Nanobody design against a Gilvibacter DUF192 protein

The surface covered by this nanobody is a short strand, the loops around it and part of a nearby helix on a DUF192 domain-containing protein from Gilvibacter. The binder's CDR3 loop runs along the strand, while CDR1, CDR2 and some framework residues meet the neighbouring loops.

Target sequence: MRRIIYCGFTLALLLSSCKDTSDANKSVTTTEISFTKEGDLTIVKPDSIGSIQIDIEVADNDYERQTGLMYRNSMEEKQGMLFIMDEERQQAFYMKNTRFPLDIIYVGSDQKVVSIQKNAQPLNTSSLPSGAPAKYVLELNGGLTDKWNIKPGDSLSWQIQ

Starting nanobody: DVQLVESGGGSVQAGGSLRLSCAASGRTSSLFEMAWFRQAPGKEREFVVAIFLSDGITSYADSVKGRFTISVDNAKDTVYLQMNSLKPEDTAVYYCAAAEKTYGRIFSYKYWGLGTQVTVSS

Backbone model:
């Protein structure tokens, strides 16, 4: 009784799921973790001219910080992830299970950018250190800190919804 | 709960070599990465090199690539820094640091040694 019932239902469900995933075009991301806006973030220049506004997800508990942007295939240009650490320390990231390039922006407890690891490459497990103590980390698509001229000394301001 | 003890610092002439050691003790099974940082007088502490304890993947600051080599003896919970072709600019207190994995792709340098002085005279 137990073996016959499980085999029949399990195989049918698996085939349906695999077929949907394998037949989807690149515009369908049903196998990905989608971006869910959790706040607004502004990157503020010292003179307040040319500030940049983006949508953010926020990683501020153990579960969210554990996954981060791992296993995602893409992110829109005006999207990012803000990590809020428990303590301001020398931090490091690597690109384990990360499938697209990132700019990793390290931010002090005063909300000022302290350093940037530019264009971190997918799946690279080399250490990408902050170089200075960081309380927050903002991850953007690779190349955007150059495109937007984001530099140490710029400030972050955000509202969590 | 983790202690880090540096040794091997000293004075050398420019172009010389030194080998630093950092022995870890205590709850060393929690350690993910060990690293060297340095701080010259009046400057911020800066990253020099790191090594992942499980697979030996290394990361070097550009200023030391090709001159410095990190290695690990996992049986002794000890990392070594071979410093060759030393320059006066390498003069600093060298700190051993160790990181625990905190969140997936994130790790924090929680443990620090007291440092060992390296002086390179011209």
């Amino acid at each position: 009784m137990r073996r016959i019932i499980y085999c029949g239902f399990t195989l049918a469900l698996l085939l349906s799921s695999c077929k949907d995933t394998s037949d989807a075009n690149k515009s369908v991301t049903t196998t990905e973790i989608s971006f869910t806006k959790e706040g607004d973030l502004t990157i503020v220049k010292p003179d307040s001219i040319g500030s940049i506004q983006i949508d953010i997800e926020v990683a501020d508990n153990d579960y969210e910080r554990q996954t981060g942007l791992m296993y995602r295939n893409s992110m829109e240009e005006k999207q990012g992830m803000l990590f809020i650490m428990d303590e301001e320390r020398q931090q490091a990231f690597y690109m384990k299970n990360t499938r697209f390039p990132l700019d990793i922006i390290y931010v002090g407890s005063d909300q000022k950018v302290v350093s940037i690891q530019k264009n971190a490459q997918p799946l690279n497990t080399s250490s990408l250190p902050s170089g200075a103590p960081a309380k927050y980390v903002l991850e953007l698509n690779g190349g955007l800190t150059d495109k937007w001229n984001i530099k140490p000394g710029d400030s972050l301001s955000w509202q969590i919804q | 709960d983790v202690q880090l003890v540096e040794s091997g610092g000293g004075s050398v002439q420019a172009g010389g070599s030194l080998r630093l050691s950092c022995a870890a003790s205590g709850r060393t099974s929690s350690l993910f990465e060990m690293a060297w940082f340095r701080q010259a007088p009046g400057k911020e502490r800066e990253f020099v090199v790191a090594i992942f304890l499980s697979d030996g993947i290394t990361s070097y600051a550009d200023s030391v690539k090709g001159r410095f080599t990190i290695s690990v003896d996992n049986a002794k919970d000890t990392v070594y820094l071979q410093m060759n072709s030393l320059k006066p600019e390498d003069t600093a207190v060298y700190y051993c640091a160790a990181a625990e994995k905190t969140y997936g792709r994130i790790f924090s340098y929680k443990y620090w040694g007291l440092g060992t002085q390296v002086t390179v005279s011209s």

Residues are numbered sequentially along each chain, not by an antibody scheme. All structures and binding effects here are computed, and it would take experiments to confirm them. Each design makes a pair of swaps in the best design so far and is compared with it, so an outcome belongs to the pair.

We begin with F52→K in CDR2 and R105→G in CDR3. F52 rests against target Y94 and S127. R105 lies among target M70, F93, Y94 and M95, hydrogen-bonds to Y94 and T98, and forms a salt bridge with E139. Predicted affinity rises, and both swaps are kept. K52 hydrogen-bonds to the backbone of target T125, while G105 retains only the backbone bond to Y94. Binder I106 now reaches target V137, and binder F107 reaches Y94, so removing the arginine may let CDR3 settle closer.

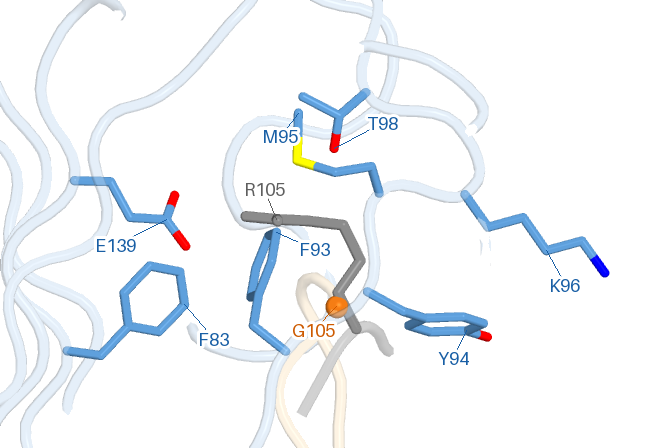
R105→G near target F93, Y94, T98 and E139, with the old side chain gray, the new one orange and target residues blue. Here and below, any dashes link polar atoms that lie close in one sampled model; the description keeps to bonds found in a majority of the models.

Next come K52→Y and Y109→D. K52 has its bond to target T125, and Y109, in CDR3, pairs backbones with target Q90 and leans on Q90 and A92. The swaps are predicted to diminish binding sharply. The model cannot place this binder reliably, so there are no new contacts to read. A short, charged aspartate is plausibly a poor substitute for a ring covering the strand.

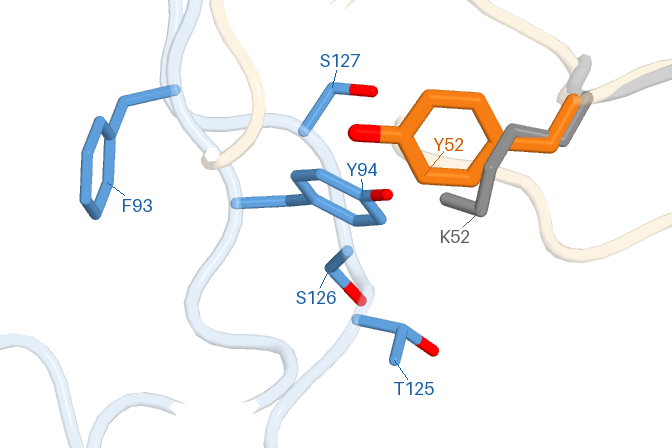
K52→Y, laid onto the earlier design's pose, near target Y94, T125 and S127.

K101→R and S108→K both lie in CDR3. K101 has no lasting contact, and S108 hydrogen-bonds to target Q91. Predicted affinity falls steeply. R101 finds no partner either. K108 trades the Q91 bond for a salt bridge with target D86, but sits near target R89, where repulsion may offset the gain.

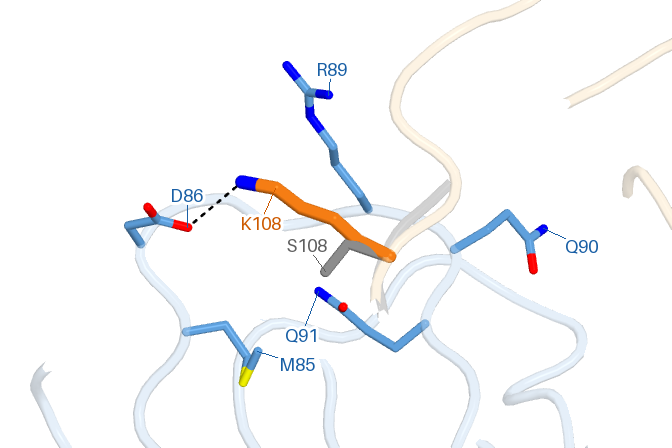
S108→K among target D86, R89 and Q91.

Now take E33→H, in CDR1, with G105→F. E33 hydrogen-bonds to target S127, and G105 bonds through its backbone to target Y94. The pair is predicted to diminish binding greatly. H33 only grazes S127. F105 fits against target M70, F93 and Y94, but binder K52, F107 and Y109 all give up contacts, suggesting that the ring displaces the binder.

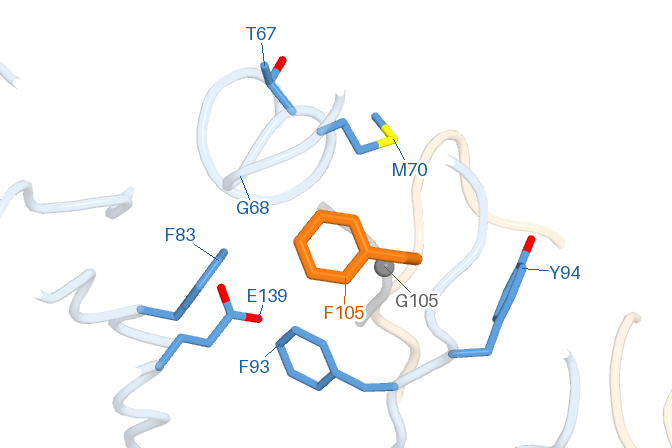
G105→F beside target M70, F93 and Y94.

Another design combines S59→Y in CDR2 with Y103→W in CDR3. S59 hydrogen-bonds to the backbone of target S127, and Y103 lies against target R65 and Q66. There is a large fall in predicted affinity. Y59 touches target S127 and P129 without that bond, and W103 moves onto target Y63, Q66 and T67. Binder I106 leaves target F83 and V137, so the loop seems to be pulled from its hydrophobic seat.

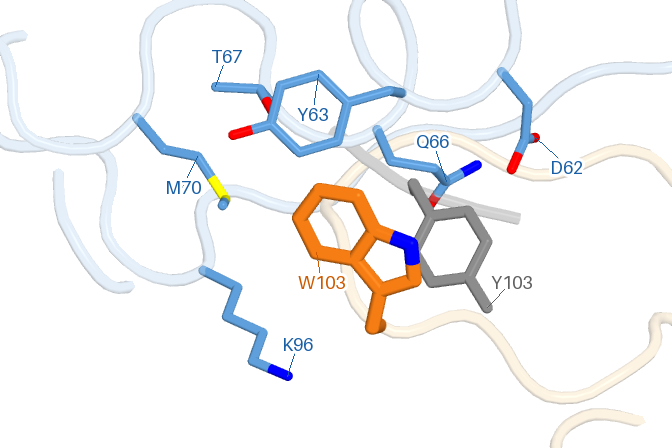
Y103→W near target Y63, Q66 and T67, with the old binder laid onto the new pose.

K52→L and Y103→F replace the lysine bonded to target T125 and the tyrosine on target R65 and Q66. Predicted affinity falls. L52 touches T125 without a hydrogen bond, and F103 keeps only Q66. Each swap removes a polar group, and either loss could matter.

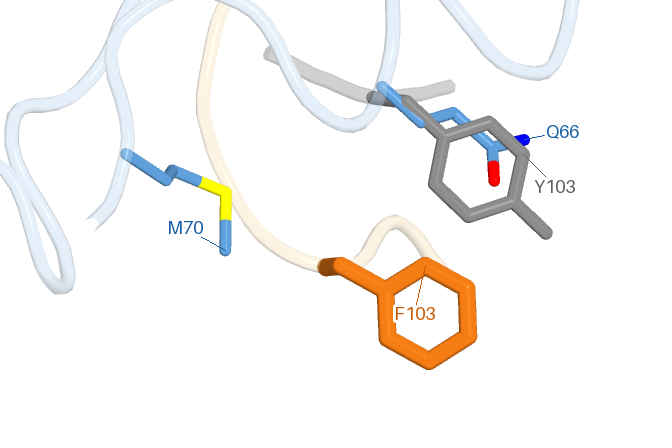
Y103→F near target Q66 and M70, with the old binder laid onto the new pose.

Consider G104→I with Y109→Q. G104, in CDR3, pairs backbones with target R65, and Y109 covers target Q90 and A92. These swaps are predicted to diminish binding severely, and no dependable pose emerges. Isoleucine may restrict a bend that glycine allows, while glutamine lacks tyrosine's flat packing surface.

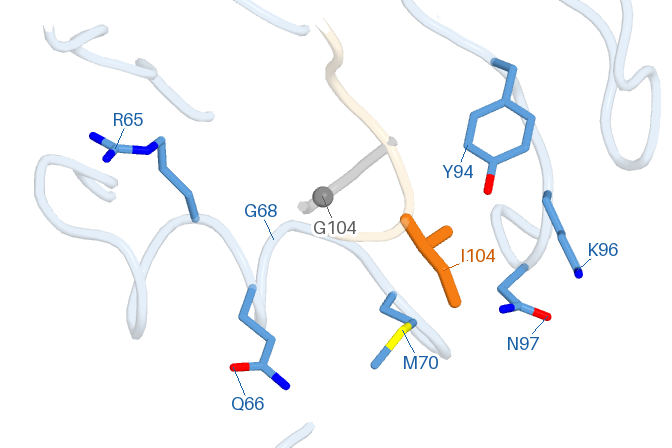
G104→I, laid onto the earlier design's pose, near target R65, Q66 and M70.

In the design with K101→E and F107→L, the old lysine has no stable partner. F107, in CDR3, bonds to the backbone of target A92 and contacts A92, F93 and Y94. The pair is predicted to boost binding and joins the best design so far. E101 forms a salt bridge with target K96 and hydrogen-bonds to Y94, a likely benefit of reversing the charge. L107 keeps the backbone bond and the packing on A92 and Y94, while binder Y103 gains target D60 and N61.

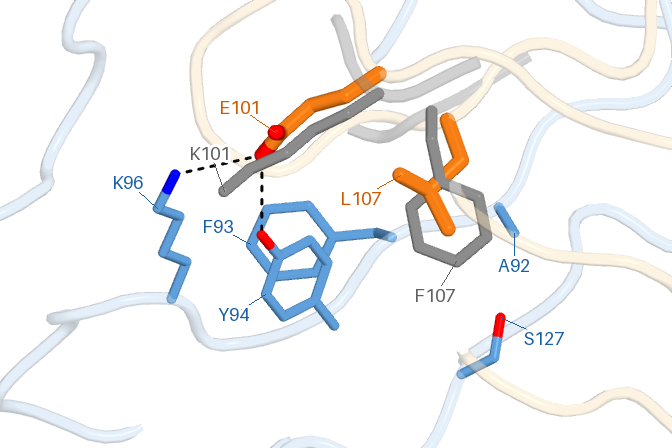
F107→L and K101→E beside target A92, Y94 and K96.

K52→W and E101→R follow. By now K52 only brushes target Y94 and T125, whereas E101 holds Y94 and K96. Predicted affinity falls. W52 lies against Y94 and T125, but R101 scarcely reaches Y94. Although binder D55 takes up a salt bridge with K96, it apparently does not make up for the glutamate.

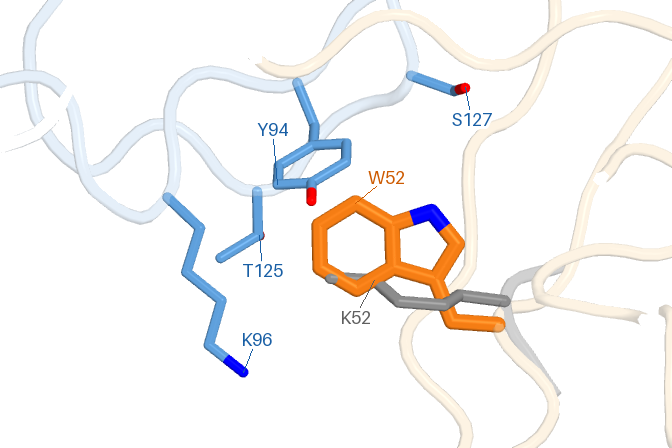
K52→W near target Y94, K96 and T125.

E101→S changes that same partner of target Y94 and K96, and K110→Y replaces a CDR3 lysine resting on target R89. The design is predicted to diminish binding considerably. Y110 still touches R89, but S101 makes no lasting contact, probably because it is short and uncharged. Binder Y103 also loses target F83 and I84.

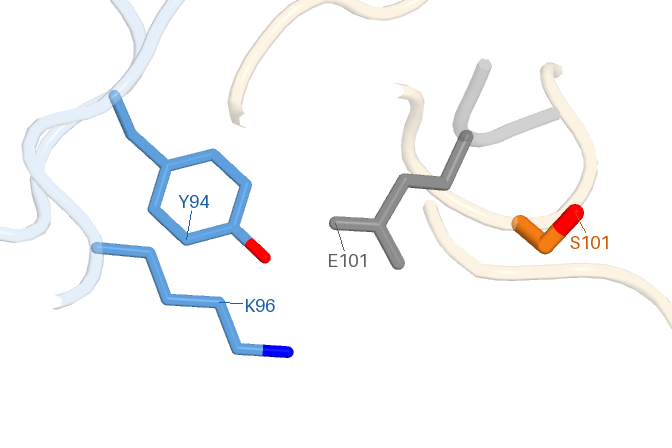
E101→S beside target Y94 and K96.

Y103→A comes with K110→R. Y103 now spans target D60, N61, Q66, F83 and M85 and bonds to the backbone of I84, while K110 touches R89. Predicted affinity stays about level, and the swaps are not adopted. A103 keeps only Q66 and F83. R110 adds a salt bridge with target D86, though it lies near the positive R89. Either the effects cancel or the tyrosine contributes less than its reach suggests.

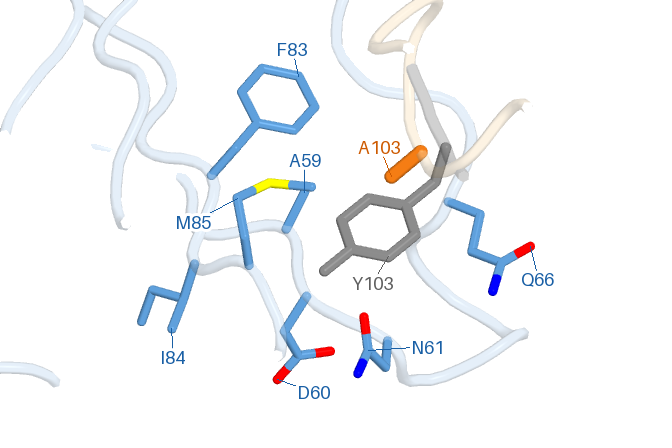
Y103→A among target D60, N61, Q66, F83 and M85.

We turn to G104→Y and S108→H. G104 now pairs backbones with target Q66, and S108 bonds to target Q91. Predicted affinity falls a long way. Y104 reaches in among target L69, M70, F83 and F93 and hydrogen-bonds to E139, while H108 keeps the Q91 bond. These new contacts do not explain the result, though the backbone pairing with Q66 is gone and binder Y103 slips off target D60 and N61, hinting at a distorted loop.

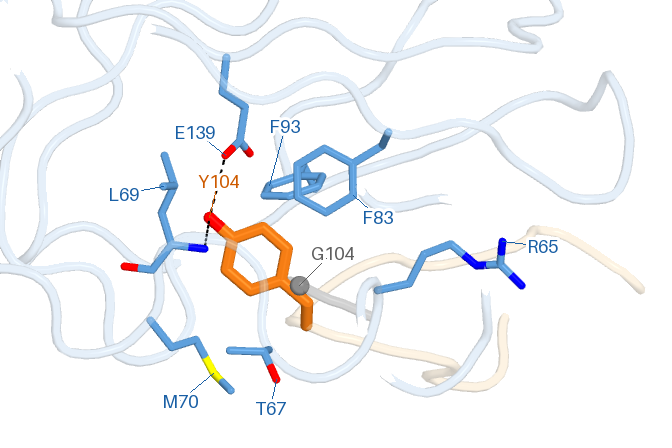
G104→Y among target L69, M70, F83, F93 and E139.

I57→T in CDR2 and T102→V in CDR3 alter residues that sit against target T125 and M85, respectively. Predicted affinity rises, and both are carried forward. Each new side chain touches the target only lightly, so the benefit may be indirect. Binder Y103 gains a hydrogen bond to target N61 and packing on I84, and binder I106 regains target F93.

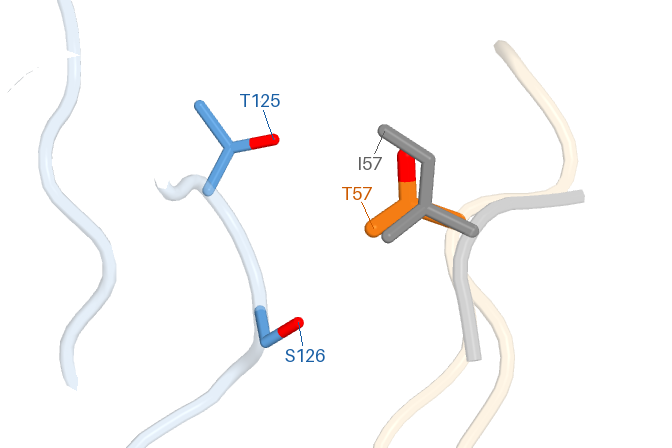
I57→T near target T125 and S126.

With D55→F and G105→S, the CDR2 aspartate has no regular contact, and the glycine has its backbone bond to target Y94. Predicted binding is essentially unchanged, so the best design so far stands. F55 stays off the target. S105 keeps the bond and touches target F93, suggesting there is room for a small neutral side chain.

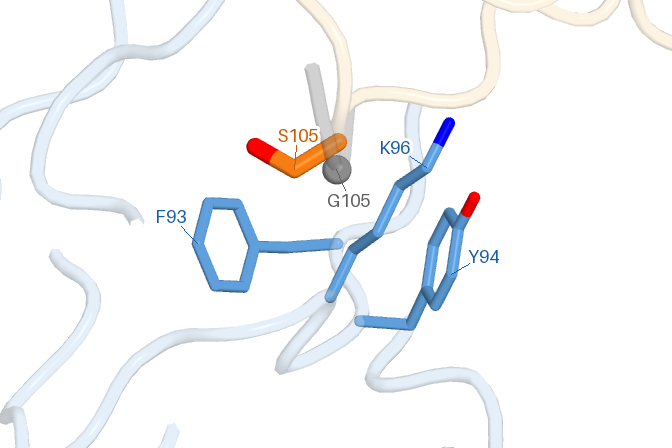
G105→S beside target F93, Y94 and K96.

L107→Y and K110→W replace the leucine on target A92 and Y94 and the lysine on target R89. Together they are predicted to diminish binding substantially. Y107 adds target F93 and a hydrogen bond to S127, and W110 lies on target E87 and R89. However, binder E101 loses its salt bridge with target K96, and binder Y103 its bond to I84. The added bulk may shift CDR3.

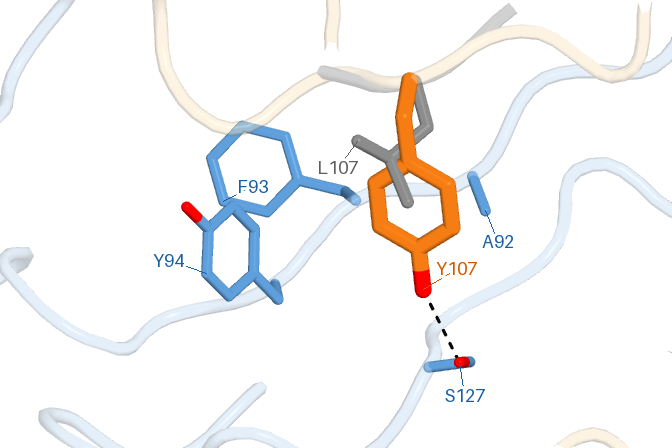
L107→Y among target A92, F93, Y94 and S127.

G105→D and L107→F change residues whose backbones bond to target Y94 and A92, respectively. Predicted affinity falls heavily. Both bonds survive, but D105 puts a negative charge against target M70 and F93 and close to E139, which is probably unfavorable. F107 spreads onto target F93 and S127, and binder E101 again loses its salt bridge with K96, as it did with the other ring at 107.

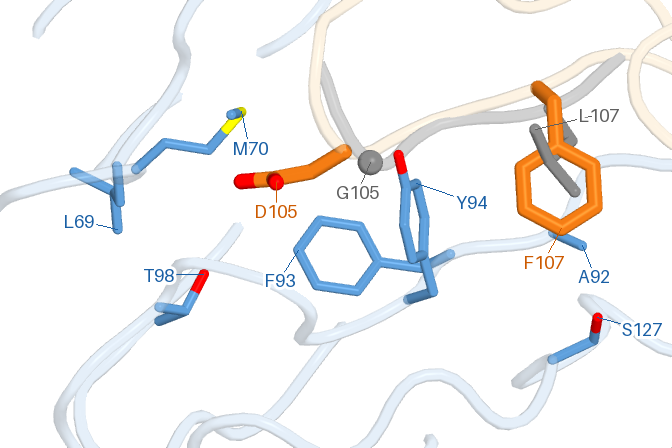
G105→D and L107→F among target M70, A92, F93, Y94 and S127.

E101→I and Y109→T remove the glutamate bound to target Y94 and K96 and the tyrosine lying along target Q90, Q91 and A92. The pair is predicted to diminish binding drastically, and the binder's placement becomes uncertain. Isoleucine cannot form the salt bridge, and threonine presumably covers too little of the strand.

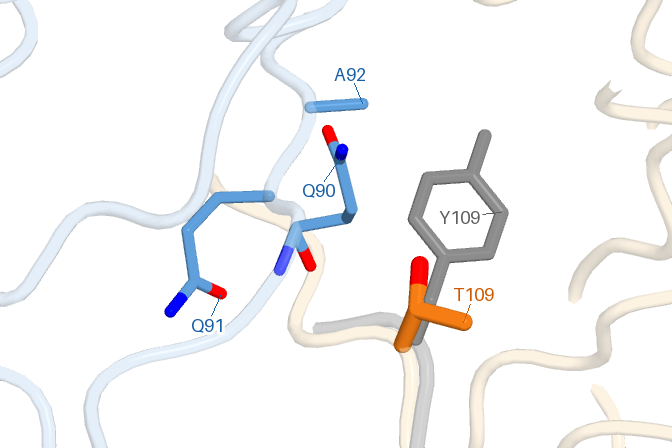
Y109→T, laid onto the earlier design's pose, beside target Q90, Q91 and A92.

Y103→H is paired with S108→H. Y103 has hydrogen bonds to target A59, N61 and I84 amid broad packing, and S108 bonds to target R89 and Q91. Predicted affinity falls markedly. H103 leaves its site for target R65. H108 keeps the Q91 bond and presses on target M85 and R89, while binder K110 loses R89. Since alanine at 103 was tolerated alongside R110, crowding at 108 may be an important part of the cost.

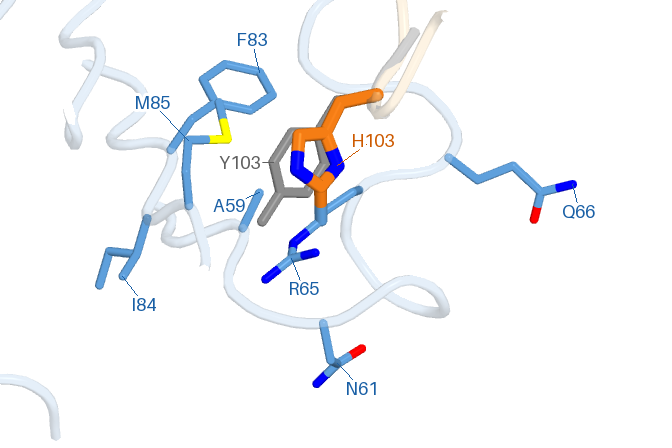
Y103→H near target A59, N61, R65, F83 and I84.

The best design overall carries F52→K, I57→T, K101→E, T102→V, R105→G and F107→L. Its interface is modelled with confidence, and its predicted affinity is far above that of the start.

Final nanobody: DVQLVESGGGSVQAGGSLRLSCAASGRTSSLFEMAWFRQAPGKEREFVVAIKLSDGTTSYADSVKGRFTISVDNAKDTVYLQMNSLKPEDTAVYYCAAAEEVYGGILSYKYWGLGTQVTVSS

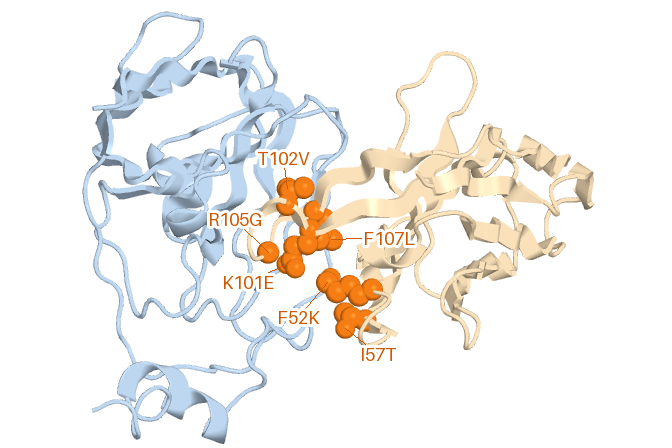
The whole final complex, with the target pale blue, the binder pale orange and side chains that differ from the start as orange spheres.

The predictions favor a CDR3 whose backbone pairs with target Q66, Q90, A92 and Y94 through binder positions 104, 109, 107 and 105. They favor glycine at 104, glycine or serine at 105, leucine over a ring at 107, and a small polar serine at 108. Binder I106 supplies hydrophobic packing against target F83, M85, F93 and V137. Tyrosine is favored at 109, where every design that replaced it lost a reliable pose, and an acidic residue at 101 suits target K96. Y103 makes broad contact but may be less essential. Along the target loop from T125 to S127, the polar binder residues E33, K52 and S59 supply hydrogen bonds.

Because the swaps came in pairs, each preference is an inference. On that footing, the predictions argue against negative charge near target E139, a lysine at binder 108 beside target R89, and bulky side chains at binder 104, 105, 107, 108 or 110, which often add contacts of their own while their neighbours lose others.